Edits to a minibinder against an RNase T-like exoribonuclease

Target, an RNase T-like 3' exoribonuclease from Arsenophonus: MKPRENLMVDLETMGMGSCAAIVAIGAVFFNPATGETGAAFYQAVDLSSSMSAGGTVNGETIKWWLCQSNEARATIAKKSLPLIDNVLRELHFWARENAQERMDCLKVWGKSANFVLRGAYERSQLVPFWHVGNDRDVHTIIDMGINLGVNVQNDLSIEQARDNALNCALYQVHHVANIWQKIIQHEE

Starting binder, 63 residues: MEIPEDATEYELQDAAFELYKRKRNGEPEDRELKDALERIARDRGYRFEWDDDGRATFYRVRR

Co-folded model of the target and the binder:
Amino acid sequence: MKPRENLMVDLETMGMGSCAAIVAIGAVFFNPATGETGAAFYQAVDLSSSMSAGGTVNGETIKWWLCQSNEARATIAKKSLPLIDNVLRELHFWARENAQERMDCLKVWGKSANFVLRGAYERSQLVPFWHVGNDRDVHTIIDMGINLGVNVQNDLSIEQARDNALNCALYQVHHVANIWQKIIQHEE
Amino acid sequence: MEIPEDATEYELQDAAFELYKRKRNGEPEDRELKDALERIARDRGYRFEWDDDGRATFYRVRR
Repeated sequence: MKPRENLMVDLETMGMGSCAAIVAIGAVFFNPATGETGAAFYQAVDLSSSMSAGGTVNGETIKWWLCQSNEARATIAKKSLPLIDNVLRELHFWARENAQERMDCLKVWGKSANFVLRGAYERSQLVPFWHVGNDRDVHTIIDMGINLGVNVQNDLSIEQARDNALNCALYQVHHVANIWQKIIQHEE
Repeated sequence: MEIPEDATEYELQDAAFELYKRKRNGEPEDRELKDALERIARDRGYRFEWDDDGRATFYRVRR
């Protein structure tokens, strides 16, 4: 059975903070107990539309993008990228096609990316597709892992896969599942 | 399908997705159910927009 109850999200942005302009969305369904992944989503977003919808841009983020590979820059610089409102609707429909029957049971995880994404829905006057009580924070799980002796910084096999938002989400799934399993085993 | 007057916004979206699935399967439109869904959403300050394939977009009304 493919995972349908937990969704990991990550973003590529042209800014920093809660209103950062989104330029790509990555998402993947996963099982936190096993690390198994299900349906995946990736879509680059028209930058100008994210800015018009209230997304912020900053110079340090622009300089960071100027230092990335030609391939990474080309992905977000494509001529005919879909507008932010269309991508948010597409993501919602995709999530509903792949989630279990009731959306109020869907947990959405991120390293603050889930909060930035919720803000993008709200600025576009779209109702977010997941309940606010179902946000799950990757940072908190990583902190718990440190206290259990899990060192996520030394996993070189995963480090090489952090080149876009979807691959970053997959990286986070790996770490969450590893720590989750240690939490369960700690009580044994 | 009956939509409770106290349905959550997520239950309203679930119902809208069910209507889409019925249309995709070639079923005739259930106008009574669609009207009830739109009325309950409107009373809560929401609205649906439906595309030609029956996919719903769920908005919070600005006012």

The site included a helical face of the target, running from Arg89 to Glu97, the nearby Met103 and Asp104, and a loop from Gln125 to His131. The binder met it with its first helix and two strands, the second of which formed backbone hydrogen bonds with the loop. All structures and outcomes here were computed, and no measurement of affinity supports them. Each round edited the working design, meaning the best so far, and was judged against it.

(1) The first round combined p.Tyr10Glu + p.Gln13Arg + p.Arg24Gln, all on the binder's first helix. Tyr10 had rested against the target's Asp104, Phe129, Trp130 and His131, Gln13 had hydrogen-bonded to its His92, and Arg24 had formed a salt bridge with its Glu97. Predicted binding was far weaker, and the starting sequence remained the working design. No reliable bound arrangement emerged. Replacing an aromatic ring with a carboxylate beside the acidic Asp104 may have been costly, but the three effects could not be separated.

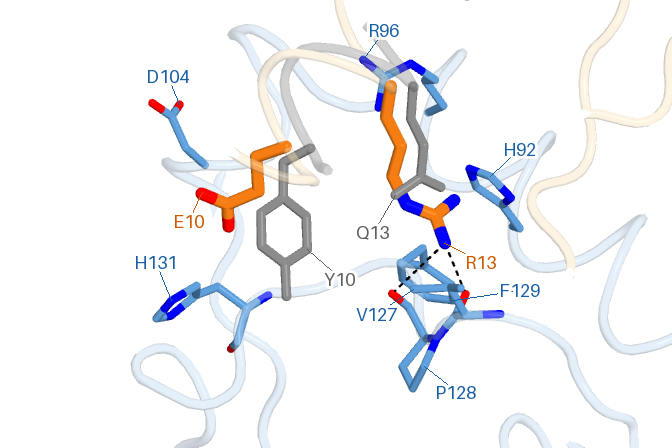
The edits p.Tyr10Glu + p.Gln13Arg near the target's His92, Asp104, Phe129 and His131, with old side chains in gray, new ones in orange and target residues in blue. Each close-up shows one of several predicted models, with close polar atoms joined by dashes; the description keeps to bonds found in a majority of the models.

(2) Next came p.Phe17Val + p.Arg24His + p.Thr57Val. On the binder's helix, Phe17 had lain across the target's Phe93, Arg96 and Glu97, with Arg24 paired to Glu97; on the second strand, Thr57 had touched the target's Arg89. The set was predicted to destabilize the complex severely and was dropped. The variant could not be placed with confidence. Valine covers much less surface than phenylalanine, and histidine is shorter than arginine and usually uncharged, so both packing and charge pairing may have suffered.

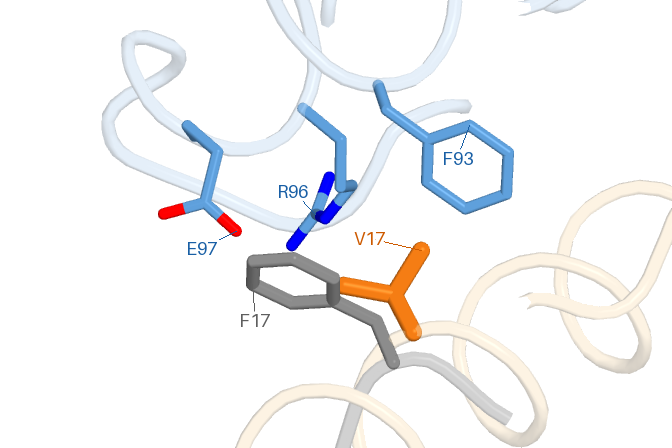
The edit p.Phe17Val beside the target's Phe93, Arg96 and Glu97.

(3) The edits p.Arg55Asn + p.Tyr59Phe fell on the binder's second strand, where Arg55 had leaned on the target's Phe93 and Tyr59 on its Leu126. The pair was expected to hurt greatly and was not kept. Its position on the target was uncertain. Asparagine lacks the reach and charge of arginine, while the other edit removed only a hydroxyl group, but the earlier contacts did not establish which loss mattered.

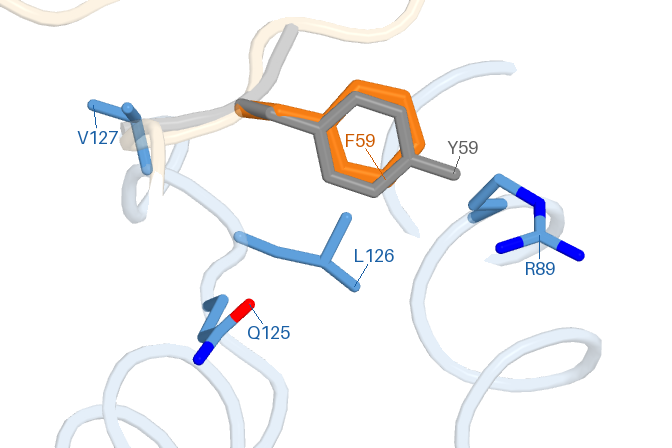
The edit p.Tyr59Phe with the target's Arg89, Gln125, Leu126 and Val127.

(4) This round returned to the binder's helix with p.Asp14Asn + p.Tyr20Arg. Asp14 had made a salt bridge with the target's Arg96, and Tyr20 had contacted its Phe93. The variant was predicted to be strongly deleterious and was discarded. Again the model offered no trustworthy complex. Neutralizing an acid while adding a base may have been a poor match for a surface bearing Arg96, and an aromatic partner for Phe93 was removed too.

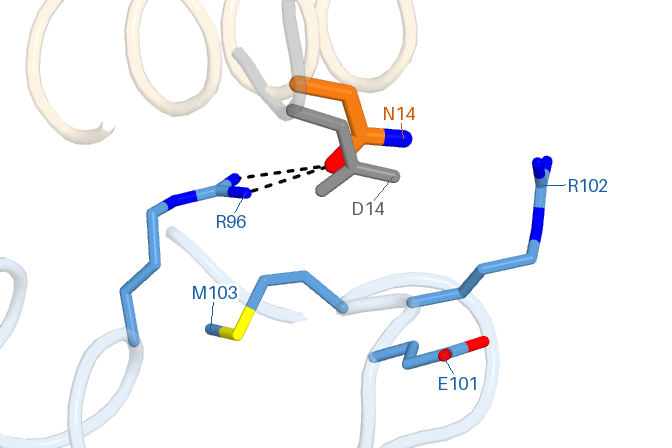
The edit p.Asp14Asn near the target's Arg96, Glu101, Arg102 and Met103.

(5) In p.Phe17Asp + p.Arg55His + p.Phe58Tyr, the first two edits replaced binder residues that had touched the target's Phe93, with Phe17 also covering Arg96 and Glu97. Phe58, on the second strand, had met the target's Val127 through both packing and a backbone hydrogen bond. Predicted binding fell steeply, and the working design stood. With no dependable pose, any explanation was tentative, although an aspartate would be expected to fit badly between an aromatic ring and the negative Glu97.

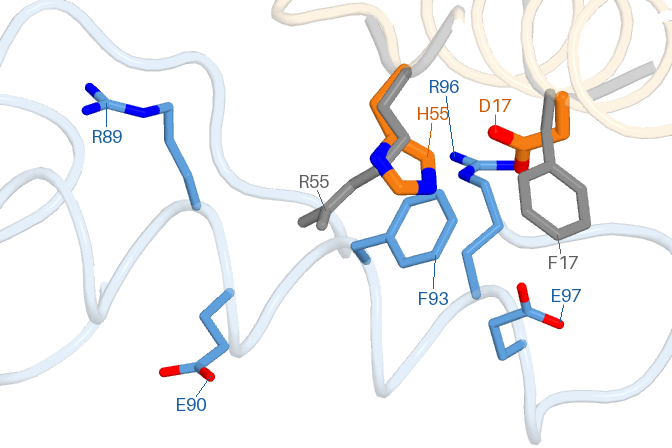
The edits p.Phe17Asp + p.Arg55His, with the variant laid onto the earlier design's pose, near the target's Glu90, Phe93, Arg96 and Glu97.

(6) The pair p.Arg24Tyr + p.Tyr46Met altered the binder's salt-bridge partner for the target's Glu97 and a first-strand residue that had packed against the target's Val127. It was predicted to destabilize the complex and was set aside. Met46 still reached Val127, and the binder's Arg62 gained a hydrogen bond to the target's Gln125, but Tyr24 found no lasting partner. The missing charge pair was a plausible cause, though the exchange of a rigid ring for flexible methionine could also have contributed.

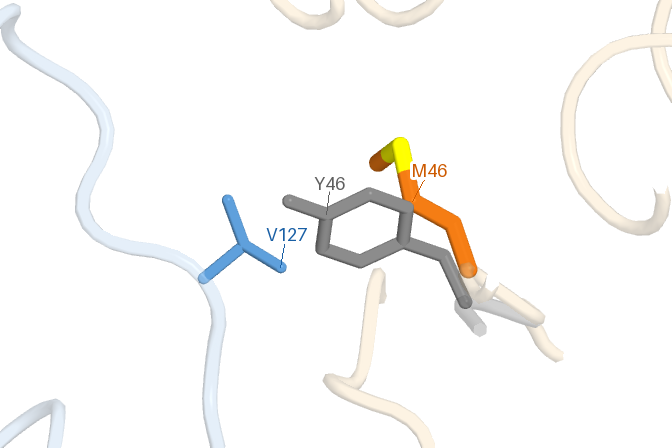
The edit p.Tyr46Met against the target's Val127.

(7) The edits p.Phe58Leu + p.Arg60Leu lay where the binder's second strand joined the target loop. Phe58 had packed on the target's Val127 and bonded to its backbone, and Arg60 had made a backbone hydrogen bond with Gln125. Predicted binding was stronger, and this variant became the working design. The leucines preserved all of those contacts, while the binder's Gln13 lost its hydrogen bond to the target's His92. The contacts alone did not explain the gain. Leucine may simply have fitted better along the paired backbones, at either position or both.

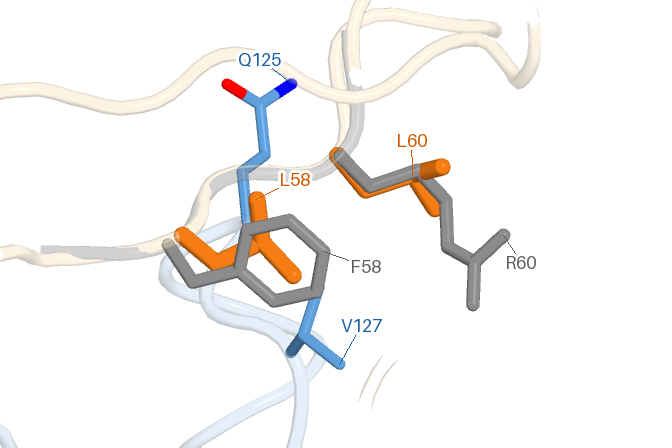
The edits p.Phe58Leu + p.Arg60Leu alongside the target's Gln125 and Val127.

(8) The single edit p.Arg55Ile replaced a second-strand arginine that, in the new working design, both touched the target's Phe93 and formed a salt bridge with its Glu90. The edit was predicted to be deleterious, so Arg55 stayed. Isoleucine kept the Phe93 contact but could offer nothing to Glu90. Hydrophobic contact alone thus seemed insufficient here, where arginine supplied both a long packing surface and a positive tip. That reading also fitted the earlier variants containing asparagine or histidine at this position.

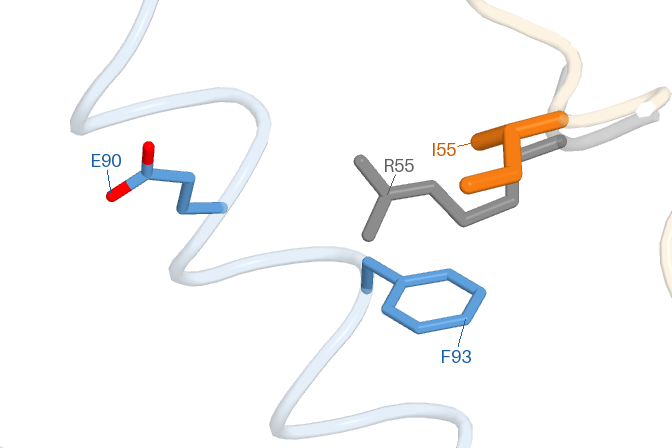
The edit p.Arg55Ile near the target's Glu90 and Phe93.

(9) On the same binder strand, p.Thr57Ser removed a methyl group from a residue that had packed against the target's Arg89 and hydrogen-bonded to it. This was expected to help, and it was carried forward. Ser57 retained both interactions, so no new contact accounted for the improvement. The smaller, unbranched side chain may have presented its hydroxyl more easily. Valine, tried within the second round, had offered the branch without the hydroxyl.

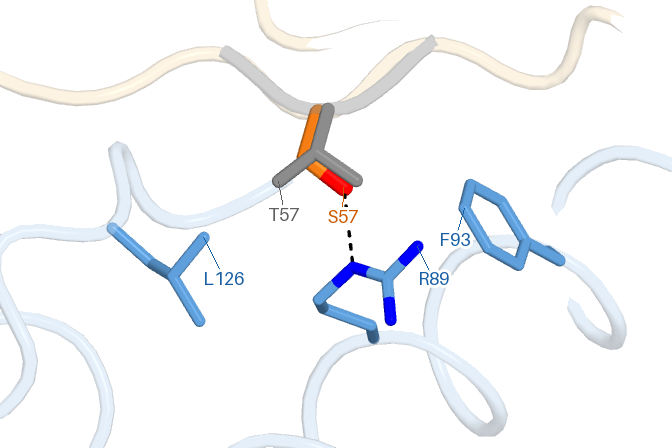
The edit p.Thr57Ser with the target's Arg89, Phe93 and Leu126.

(10) The edit p.Asp53Glu lengthened an acidic side chain in a binder loop that had no persistent contact with the target at this position. It was predicted to be essentially neutral, and the working design was left as it was. Glu53 likewise stayed clear of the target. Keeping the same charge away from the interface presumably gave the complex little to respond to.

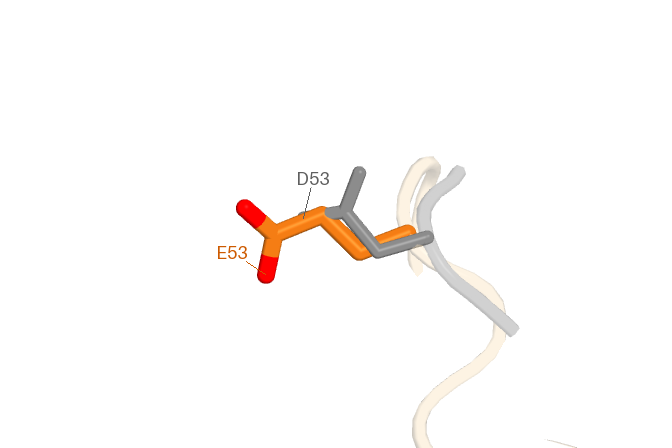
The edit p.Asp53Glu, with no target residue close enough to be drawn.

(11) The binder's helix received p.Tyr10His + p.Phe17Tyr + p.Arg24Gln. Tyr10 had been nestled against the target's Asp104 and Phe129 to His131, Phe17 had covered Arg96 and Glu97, and Arg24 had paired with Glu97. Predicted binding was weaker, and none of the edits was retained. His10 kept the loop packing and hydrogen-bonded to the target's Asp104 and Pro128 backbone, and Tyr17 extended its contact to Phe93. Gln24, however, lost hold of the target, and the binder's Glu11 came near the like-charged Asp104. The hydrogen bond to the target's Arg89 also passed from the binder's Ser57 to its Tyr59. Poorer charge matching may have outweighed the added bonds.

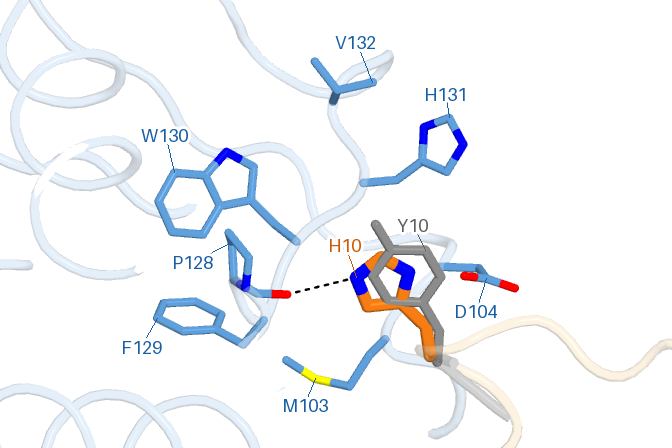
The edit p.Tyr10His among the target's Asp104, Pro128, Phe129, Trp130 and His131.

(12) With p.Leu58Val + p.Leu60Ser, both second-strand leucines of the binder became smaller. They had bonded to the backbone of the target's Val127 and Gln125, respectively, with Leu58 also packing on Val127. The pair was expected to hurt badly, and the leucines were kept. Those contacts all survived, but the binder's Asp14 lost the packing and backbone hydrogen bond it had made with the target's Met103. Smaller side chains may have let the binder settle differently, at a cost to the helix's fit.

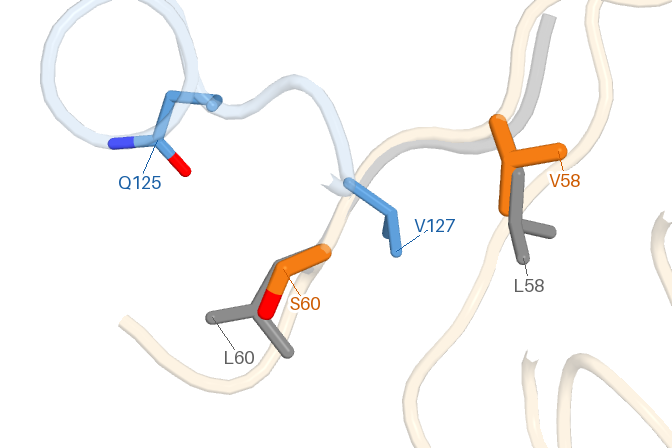
The edits p.Leu58Val + p.Leu60Ser beside the target's Gln125 and Val127.

(13) The edit p.Asp14Phe put an aromatic ring on the binder's helix in place of an acid that had paired with the target's Arg96, touched Met103 and hydrogen-bonded to its backbone. It was predicted to destabilize the complex and was not adopted. Phe14 only grazed the target's Arg96 and Glu101, and the binder's Ser57 lost its hydrogen bond to Arg89. The site appeared to favor a compact carboxylate that could serve a charged side chain and a backbone group at once.

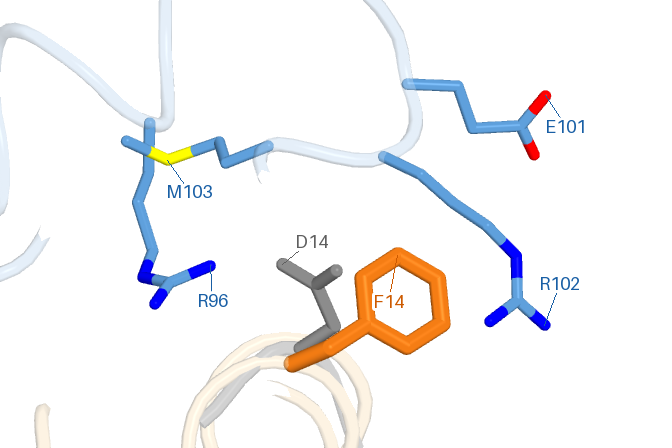
The edit p.Asp14Phe near the target's Arg96, Glu101 and Met103.

(14) Then came p.Asp14Trp + p.Asp51Glu. The binder's Asp14 had engaged the target's Arg96 and Met103, while Asp51, on the first strand, had formed a salt bridge with Arg89. This combination was predicted to be deleterious, leaving the working design unchanged. Glu51 maintained its bridge, whereas Trp14 merely brushed the target's Arg96 and Glu101. The binder's Tyr10 drew away from the target's Asp104, and Tyr59 replaced Ser57 as the hydrogen-bond partner of Arg89. Given the preceding round, the loss of Asp14 was the likelier cause.

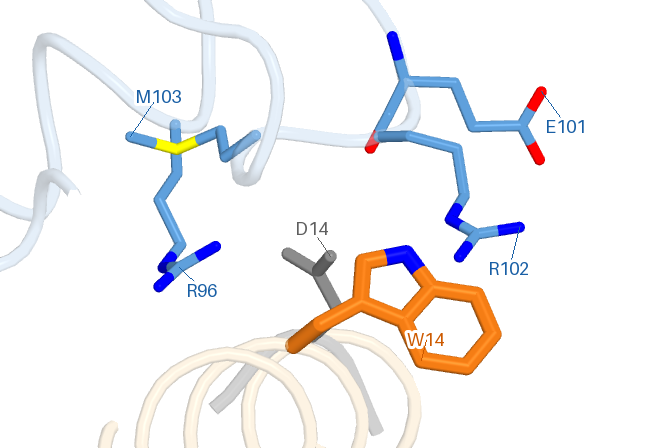
The edit p.Asp14Trp near the target's Arg96, Glu101 and Met103.

(15) The set p.Gln13Phe + p.Asp53Glu + p.Ala56Gly spanned the binder's helix, a loop and the second strand. Gln13 had by now only faint contact with the target's His92, Val127 and Pro128, Asp53 had no steady partner, and Ala56 had just reached His92 and Phe93. The set was predicted to stabilize the complex, and all three edits entered the working design. Phe13 packed against the target's His92, Val127 and Phe129, and the binder's Tyr10 gained contact with Met103. Gly56 skimmed Phe93, and Glu53 remained free. The ring probably filled a largely nonpolar space between the target's helix and loop, although glycine may have helped by making room. The loop edit had been neutral alone.

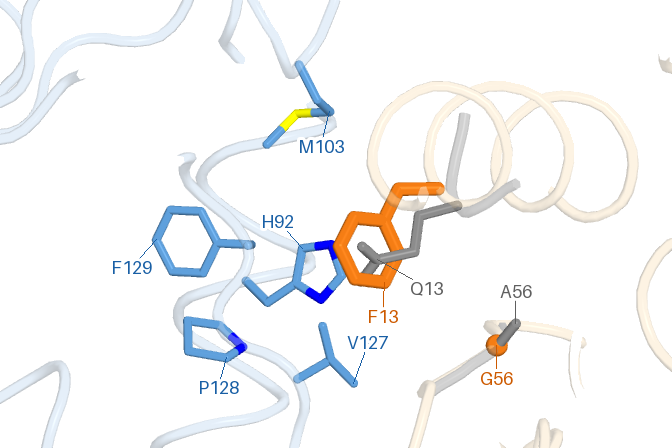
The edits p.Gln13Phe + p.Ala56Gly with the target's His92, Val127 and Phe129.

(16) Neighboring residues on the binder's helix changed in p.Phe13Leu + p.Asp14Glu + p.Phe17Leu. Phe13 had spanned the target's His92, Val127 and Phe129, Asp14 had held Arg96 and Met103, and Phe17 had covered Arg96 and Glu97. Predicted binding was much weaker, and the variant was rejected. Leu13 reached only His92 and Leu17 only Arg96. Glu14 kept the salt bridge and Met103 packing but lost the backbone hydrogen bond. The binder's Tyr10 traded its Asp104 contact for a bond to the target's Trp130 backbone. Each edit preserved general chemical character, so shape and length seemed to matter as well.

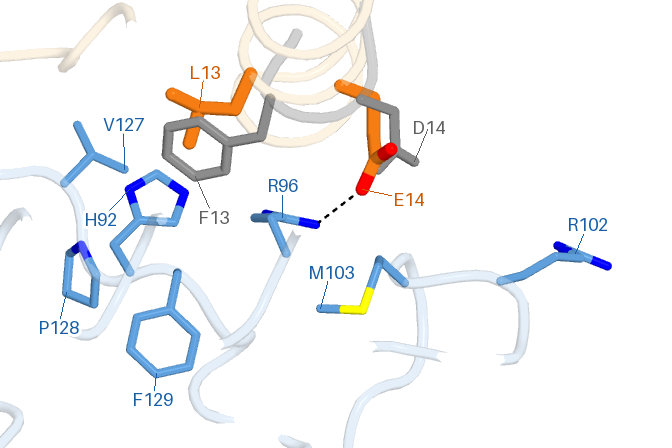
The edits p.Asp14Glu + p.Phe13Leu near the target's His92, Arg96, Met103, Val127 and Phe129.

(17) In p.Phe13Val + p.Asp14Trp + p.Leu60Arg, the binder's helix gave up the ring that had linked the target's His92, Val127 and Phe129, and the acid that had bound Arg96 and Met103. Leu60, on the second strand, had bonded to the target's Gln125 backbone. The set was predicted to be highly deleterious and was not kept. Arg60 preserved the backbone bond, but Val13 touched only His92, and Trp14 lay on Arg96 and Glu101 without a charge pair. The binder's Tyr10 left Met103 and Asp104 and bonded to the Trp130 backbone. Bulk at position 14 apparently could not replace the lost ring and carboxylate.

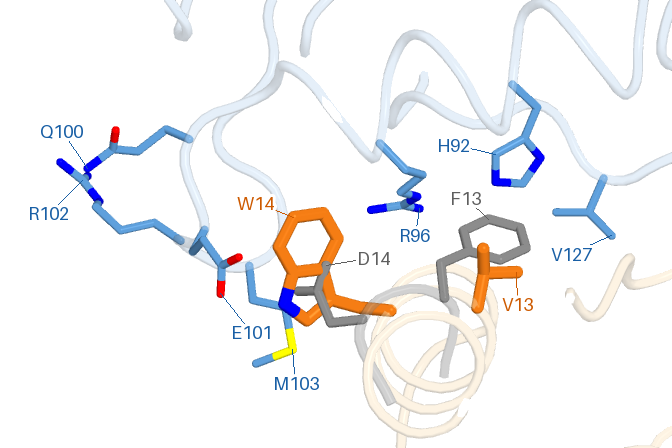
The edits p.Asp14Trp + p.Phe13Val near the target's His92, Arg96, Glu101 and Val127.

(18) The edit p.Leu58Phe restored the starting residue on the binder's second strand, where leucine had packed on the target's Val127 and bonded to its backbone. It was predicted to destabilize the complex greatly, and Leu58 was retained. The binder shifted, and Phe58 lost Val127 and met the target's Phe93, as did the binder's Tyr20 and Ser57. The binder's Glu49 gained a salt bridge with Arg89, but the Arg24 bridge to Glu97 was lost, along with the packing of Ser57 on Arg89 and Tyr59 on Leu126. Since phenylalanine had sat against Val127 in the starting design, the later edits, perhaps Phe13 especially, may have left too little room for it.

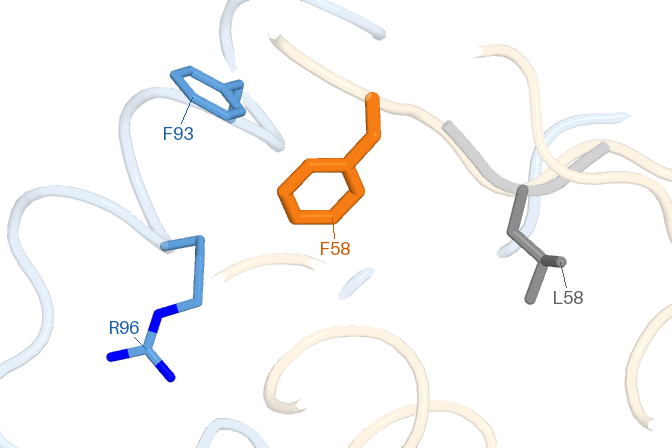
The edit p.Leu58Phe, with the old binder laid onto the new pose, near the target's Phe93 and Arg96.

The best design overall came from round 15 and carried p.Gln13Phe + p.Asp53Glu + p.Ala56Gly + p.Thr57Ser + p.Phe58Leu + p.Arg60Leu. Its predicted binding was far stronger than that of the starting design, and its interface was modelled with confidence.

Final binder: MEIPEDATEYELFDAAFELYKRKRNGEPEDRELKDALERIARDRGYRFEWDDEGRGSLYLVRR

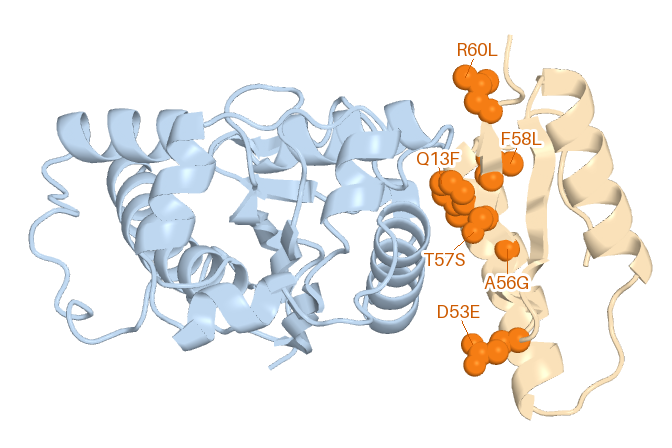
The whole final complex, with the target in pale blue, the binder in pale orange and side chains that differ from the start as orange spheres.

For this target, the predictions favored a binder that combined backbone pairing and close packing along the loop with matched charges along the helix. On the binder's second strand, leucines at 58 and 60 suited the pairing with the target's Val127 and Gln125, while Tyr59 lay on Gln125 and Leu126. On the binder's helix, the favored design had aromatic rings at 10, against the target's Met103, Asp104 and Phe129 to His131; at 13, between His92, Val127 and Phe129; and at 17, over Arg96 and Glu97. Much of that evidence came from combined edits.

Single edits gave firmer support to the binder's Leu58, to Asp14 facing the target's Arg96 and Met103 backbone, to Arg55 facing Glu90 and Phe93, and to the small hydroxyl-bearing Ser57 facing Arg89. The favored design also kept Arg24 opposite the target's Glu97 and an acid at 51 opposite Arg89, while position 53 accepted either acid. The predictions argued against replacing the charged partners with uncharged side chains, shrinking the helix's rings or the pair of leucines, and placing phenylalanine at 58 once the neighboring positions had been remodelled.